# Minibinder design against an abortive infection protein-like C-terminal domain

The binder covers a largely nonpolar patch of helical surface, bordered by loops and charged side chains. The target is an abortive infection protein-like C-terminal domain-containing protein from Pseudomonadota. All structures and binding outcomes here come from computation, not measurement.

Target sequence: MNEYLLHDPSWNGPLIVAVQRAITETFSKSDWNEVGHLTGLHAYITSHKRLLRSLDWGDPDYTDCVFEVITRLQHHNGQALALLIEHPKVLPLLEVSVPSHLHQLGVSVGHVRAVAPSLSASEVVRRALTDADQLIETNGAQSAVDRLHTAMHGYLKAECAAASIAIPPDATLTQAFKALRTNHPALADLGAHTTDVAKVLQSFASVLDALNTVRNHGSVAHPNEHLIEAPEAFLFVNAVRTLFHYLNNKLGH

Starting binder, the first lead: MSPNEKLFKRLLRKYDEAEDEFKPAFLGMMKAAAVWFMDYETLFRFLDADDEEKVEIAREVVEEL

The binder has 65 residues, so every higher number belongs to the target. Its helix 2 lies across target Phe204, Val207, Ala210 and Leu235. Helix 1 reaches toward Glu229 and Glu232, and helix 3 toward Asp196 and Lys199. Each trial is compared with the current lead, which only an improvement replaces.

## Trial 1: L11A/E21A

The L11A/E21A variant is predicted to lose affinity. In the lead, binder Leu11 in helix 1 grazes target Glu232 and Leu235, while loop residue Glu21 brushes Thr213 and His217. The variant has no reliable pose, and either truncation could be responsible.

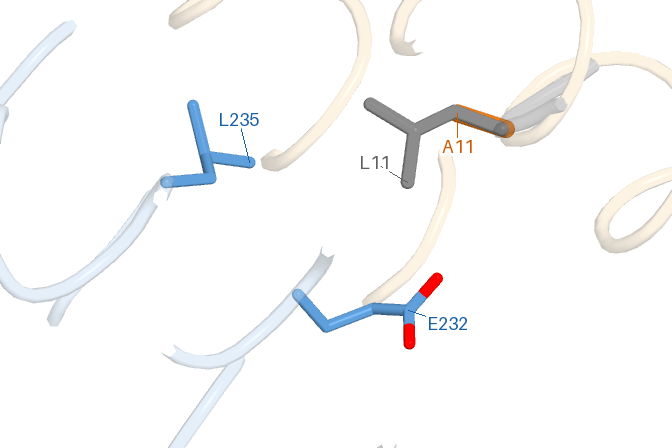
L11A, laid onto the lead's pose near target Glu232 and Leu235, with the old side chain gray, the new one orange and target residues blue. Dashes in these pictures mark polar contacts in a single prediction; the discussion ignores those that don't recur across predictions.

## Trial 2: M29T/A32I

For predicted binding, M29T/A32I is detrimental. In helix 2, binder Met29 rests against target Ala210, Glu232 and Leu235, and Ala32 against Phe204 and Val207. The variant cannot be placed with confidence. Threonine may reach too little, isoleucine may crowd, or both.

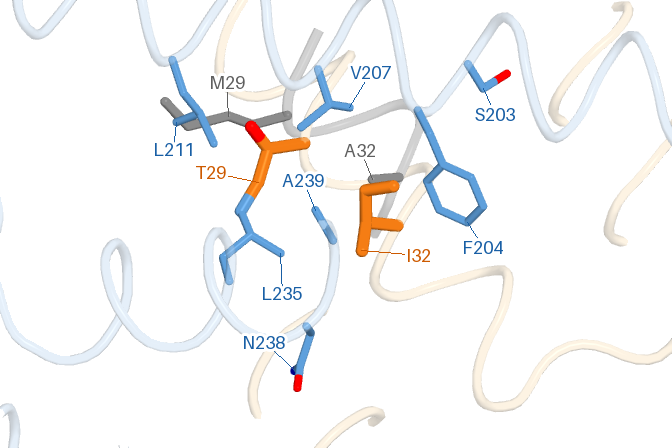
M29T/A32I among target residues including Phe204, Val207 and Leu235.

## Trial 3: F22N/W36Q

Bearing F22N/W36Q, the binder is expected to bind less strongly. Its helix 2 loses Phe22, which meets target His217, His222 and Leu227, and Trp36, which meets Phe204, Leu235, Asn238 and Ala239. No dependable pose emerges. Polar amides probably cover these surfaces poorly, though their separate costs are unknown.

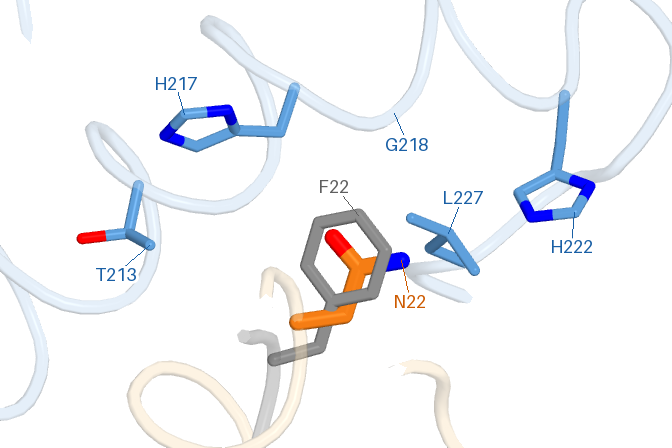
F22N near target His217, His222 and Leu227.

## Trial 4: A25L

The binder carrying A25L roughly matches the lead in predicted binding. In helix 2, Ala25 contacts target Ala210 and Thr213, whereas leucine contacts Ala210 and Val214. Binder Met29 also loses Ala210, so the larger side chain seems to redistribute packing without net gain. It is not kept.

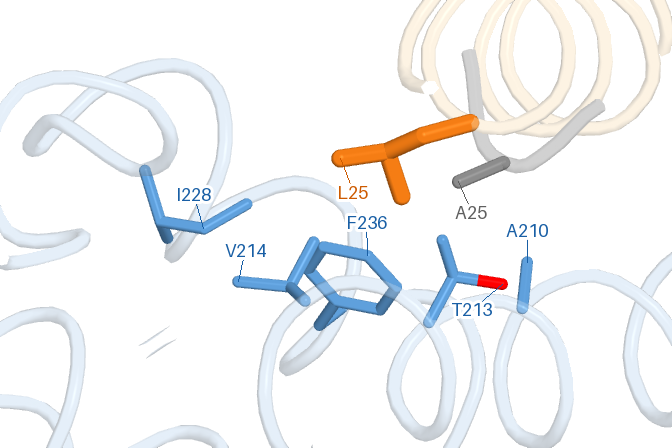
A25L beside target Ala210, Thr213 and Val214.

## Trial 5: A33F/D48L

In a word, the prediction for A33F/D48L is worse. Binder Ala33 in helix 2 just reaches target Leu235, and Asp48 in helix 3 forms a salt bridge with Lys199. The variant's placement is uncertain. The ring may not fit, and leucine cannot pair with a charge, so either could contribute.

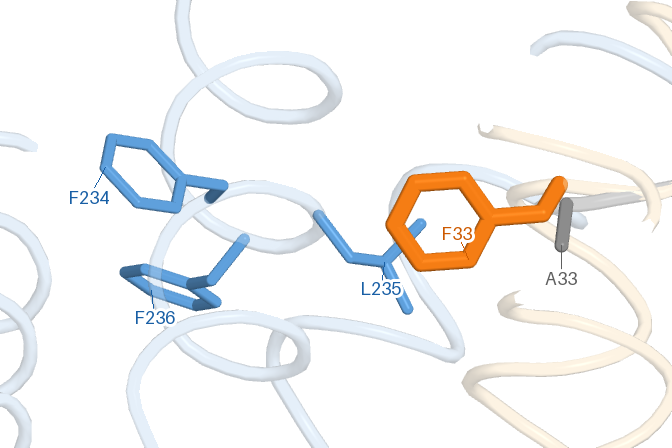
A33F, laid onto the lead's pose near target Phe234, Leu235 and Phe236.

## Trial 6: L11V

Against the lead, L11V is computed to stand about level. Binder Val11 keeps leucine's light touch on target Leu235 but no longer reaches Glu232. A smaller hydrophobic residue apparently suffices here, and the lead is unchanged.

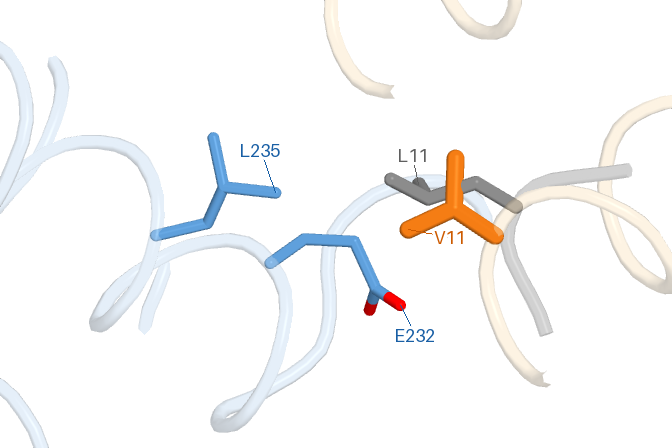
L11V near target Glu232 and Leu235.

## Trial 7: K14R/G28A

The K14R/G28A variant is predicted to gain affinity, and becomes the current lead. In binder helix 1, Lys14 forms a salt bridge with target Glu229 and leans on Glu232. Arginine instead pairs with Glu232, lies against Leu227 and hydrogen-bonds to the backbone of His226 and Leu227, as its broad guanidinium group allows.

In helix 2, Gly28 skims target Ser203, Ser206 and Val207, while alanine skims Ser206, Val207 and Ala210 and may steady the helix. Packing also shifts around binder Phe22, Met29 and Trp36. Neither mutation can take sole credit.

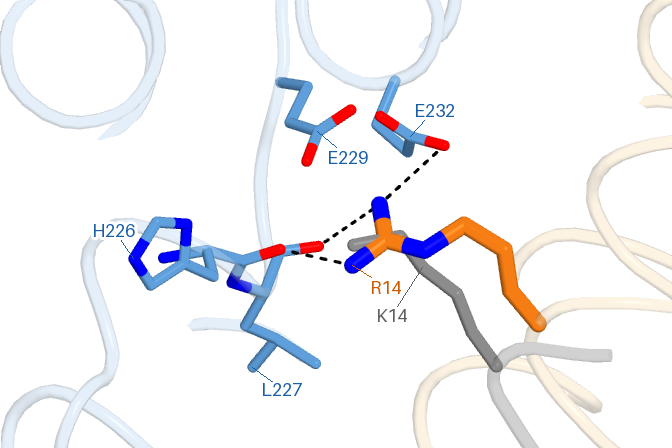
K14R with target His226, Leu227, Glu229 and Glu232.

## Trial 8: L11K

For modelled binding, L11K is severely detrimental. Binder Leu11 makes only glancing contact with target Glu232 and Leu235, yet lysine leaves no credible pose. Since valine is tolerated, the position probably needs nonpolar character, perhaps to support the binder's own fold.

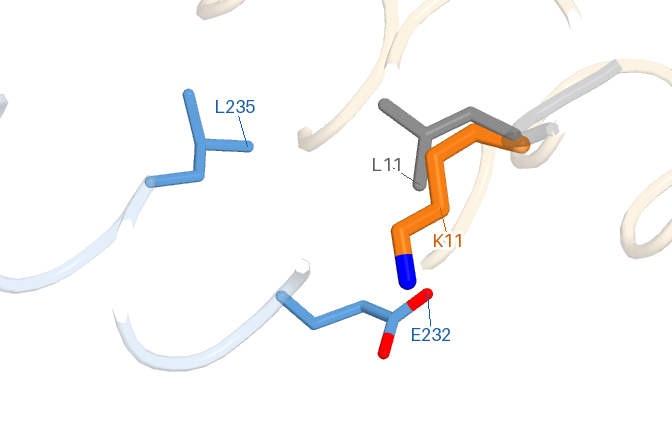
L11K, laid onto the lead's pose near target Glu232 and Leu235.

## Trial 9: E21T/A25L

With E21T/A25L, the binder is expected to bind more strongly, and both mutations carry forward. Binder Thr21 settles against target His217 and Leu25 against Ala210, where the old residues make only marginal contact. Binder Ala28 now packs against Val207, and Trp36 trades Thr242 for Leu235 and Ala239.

A25L alone is neutral in trial 4, but on a different lead. The gain could therefore reflect threonine, the pairing, or leucine in its new surroundings.

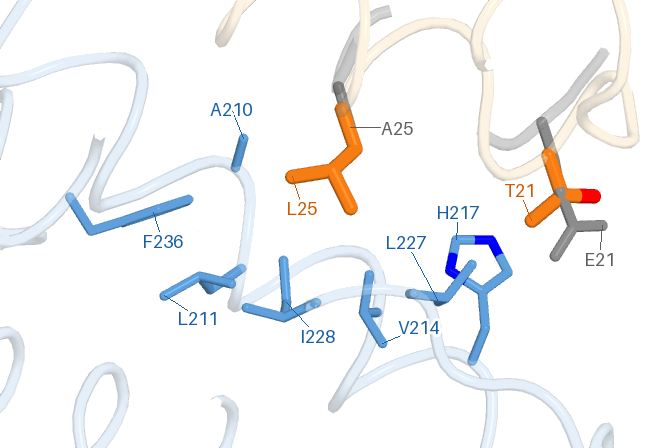
E21T/A25L among target residues including Ala210, Leu211 and His217.

## Trial 10: M29N

The binder carrying M29N falls far short of the lead in predicted binding. Its Met29 nestles among target Val207, Glu232, Leu235 and Phe236, whereas the asparagine variant finds no convincing pose. A short polar amide is probably a poor filling for this mostly hydrophobic hollow.

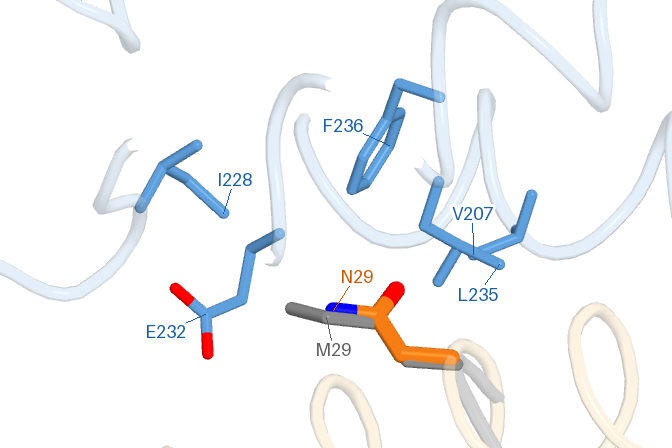
M29N, laid onto the lead's pose near target Val207, Leu235 and Phe236.

## Trial 11: Y40A

The computed verdict on Y40A is worse. Binder Tyr40 in helix 3 hydrogen-bonds to target His193 and Asp196, while alanine holds no lasting contact. Binder Arg14 also stops packing against Glu232. Losing the polar anchor plausibly loosens this edge of the interface.

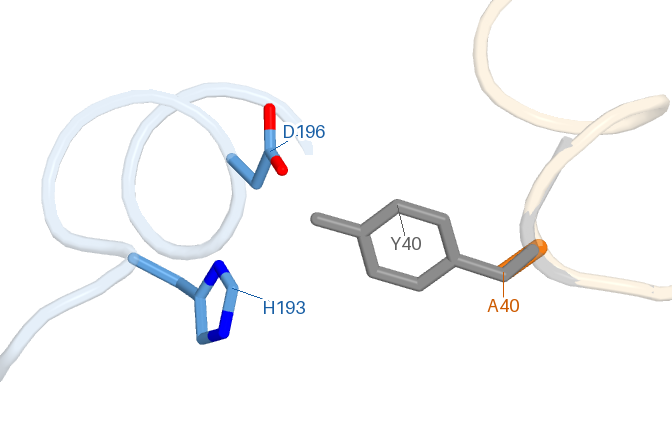
Y40A near target His193 and Asp196.

## Trial 12: K31H

Against the lead, K31H stands far lower in predicted binding. Binder Lys31 in helix 2 brushes target Ser203 and Ser206, and histidine only Ser203. Binder Ala32 loses Val207, while Tyr40 gains packing against Asp196. These small shifts do not explain so large a drop.

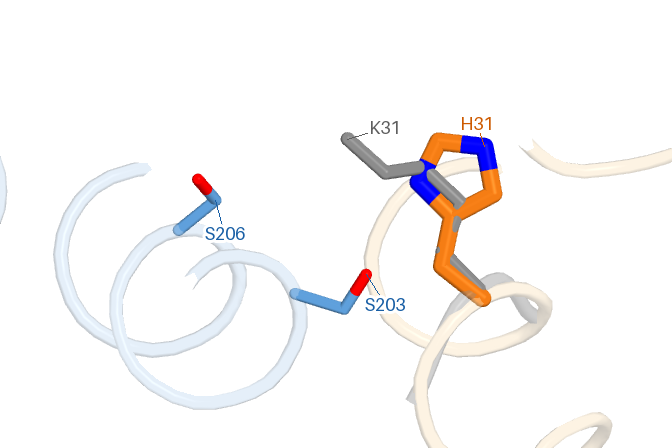
K31H beside target Ser203 and Ser206.

## Trial 13: F22V

The F22V variant is predicted to gain affinity, and takes over as lead. Binder Phe22 contacts target Val214 and Leu227, while valine keeps only Leu227, and Thr21 loses His217. However, binder Leu25 now reaches Leu211 and Leu227, and Met29 reaches Ile228. Removing the ring may let helix 2 seat more closely while keeping position 22 nonpolar.

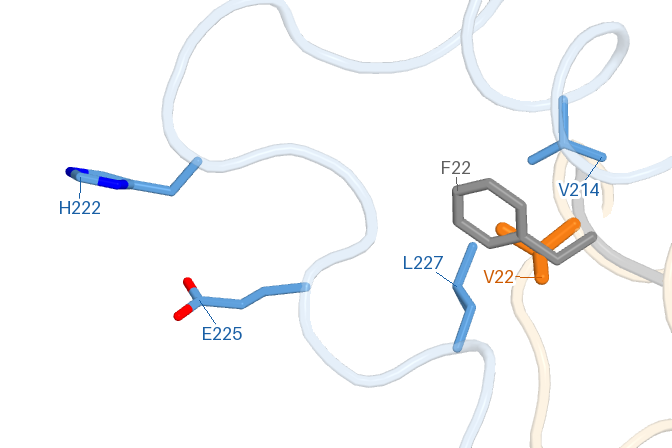
F22V near target Val214, His222 and Leu227.

## Trial 14: W36F

For predicted binding, W36F is beneficial, so it is kept. Like tryptophan, binder Phe36 contacts target Phe204, Leu235 and Asn238. The new contacts come from its neighbours, Ala32 and Ala33, which close onto Leu235. The smaller ring seems to preserve hydrophobic cover while allowing a nearer approach.

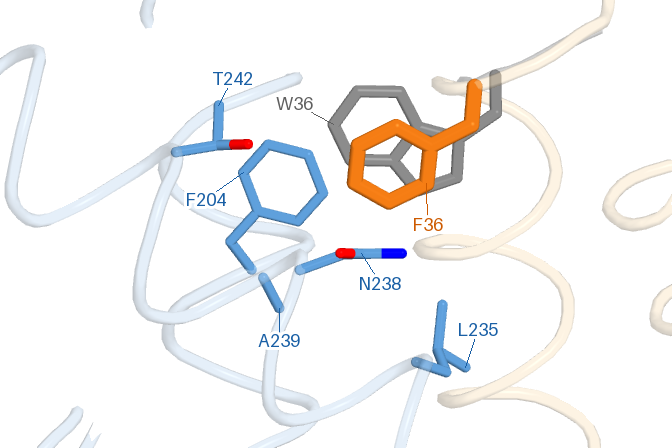
W36F with target Phe204, Leu235 and Asn238.

## Trial 15: L7F/M29F

Bearing L7F/M29F, the binder is expected to bind much less strongly. In its helix 1, Phe7 keeps leucine's contacts with target Pro231 and Leu235 and adds Glu232. Phe29 keeps methionine's contacts except Phe236. Binder Ala32 loses Val207 and Phe36 loses Asn238, suggesting that one or both rings prop the surfaces apart.

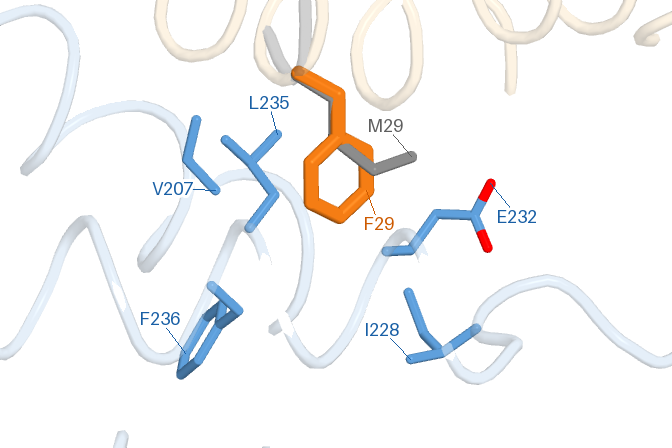
M29F among target Val207, Ile228, Glu232, Leu235 and Phe236.

## What this target wants

The best design, from trial 14, carries K14R/E21T/F22V/A25L/G28A/W36F. Its modelled interface is confident, and its predicted binding is far better than the starting binder's.

Final binder: MSPNEKLFKRLLRRYDEAEDTVKPLFLAMMKAAAVFFMDYETLFRFLDADDEEKVEIAREVVEEL

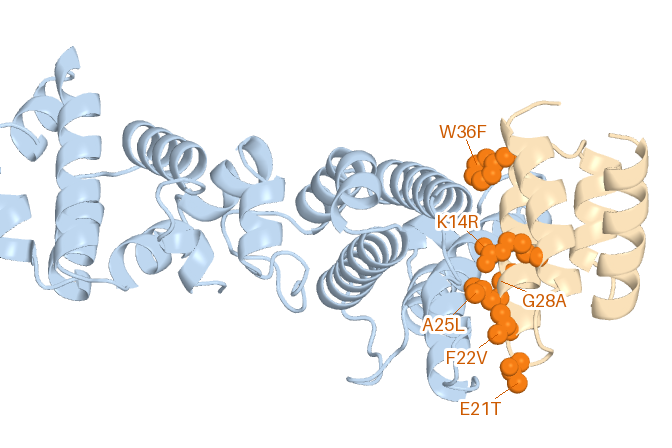
The final complex, with the target pale blue, the binder pale orange and side chains that differ from the start as orange spheres.

The predictions favor a closely fitted nonpolar face on binder helix 2. Flexible Met29 fills the hollow by target Val207, Ile228, Leu235 and Phe236, and Leu25 covers Ala210, Leu211 and Leu227. Valine at 22 and phenylalanine at 36 are preferred to larger aromatics. Small alanines at 28, 32 and 33 lie close against the target, with Val35 on Val200 and Phe204. Leu7 and Phe44 extend the packing from the flanking helices.

At the rim, the favored design supplies polar partners: binder Arg10 for target Glu229 and Glu232, Arg14 for Glu232 and the loop backbone, Tyr40 for His193 and Asp196, and Asp48 for Lys199.

The predictions argue against lysine at binder position 11, asparagine at 29, histidine at 31 and alanine at 40. Added bulk at 7, 29, 32 or 33, and polar amides at 22 or 36, are also suspect, though tested only in pairs.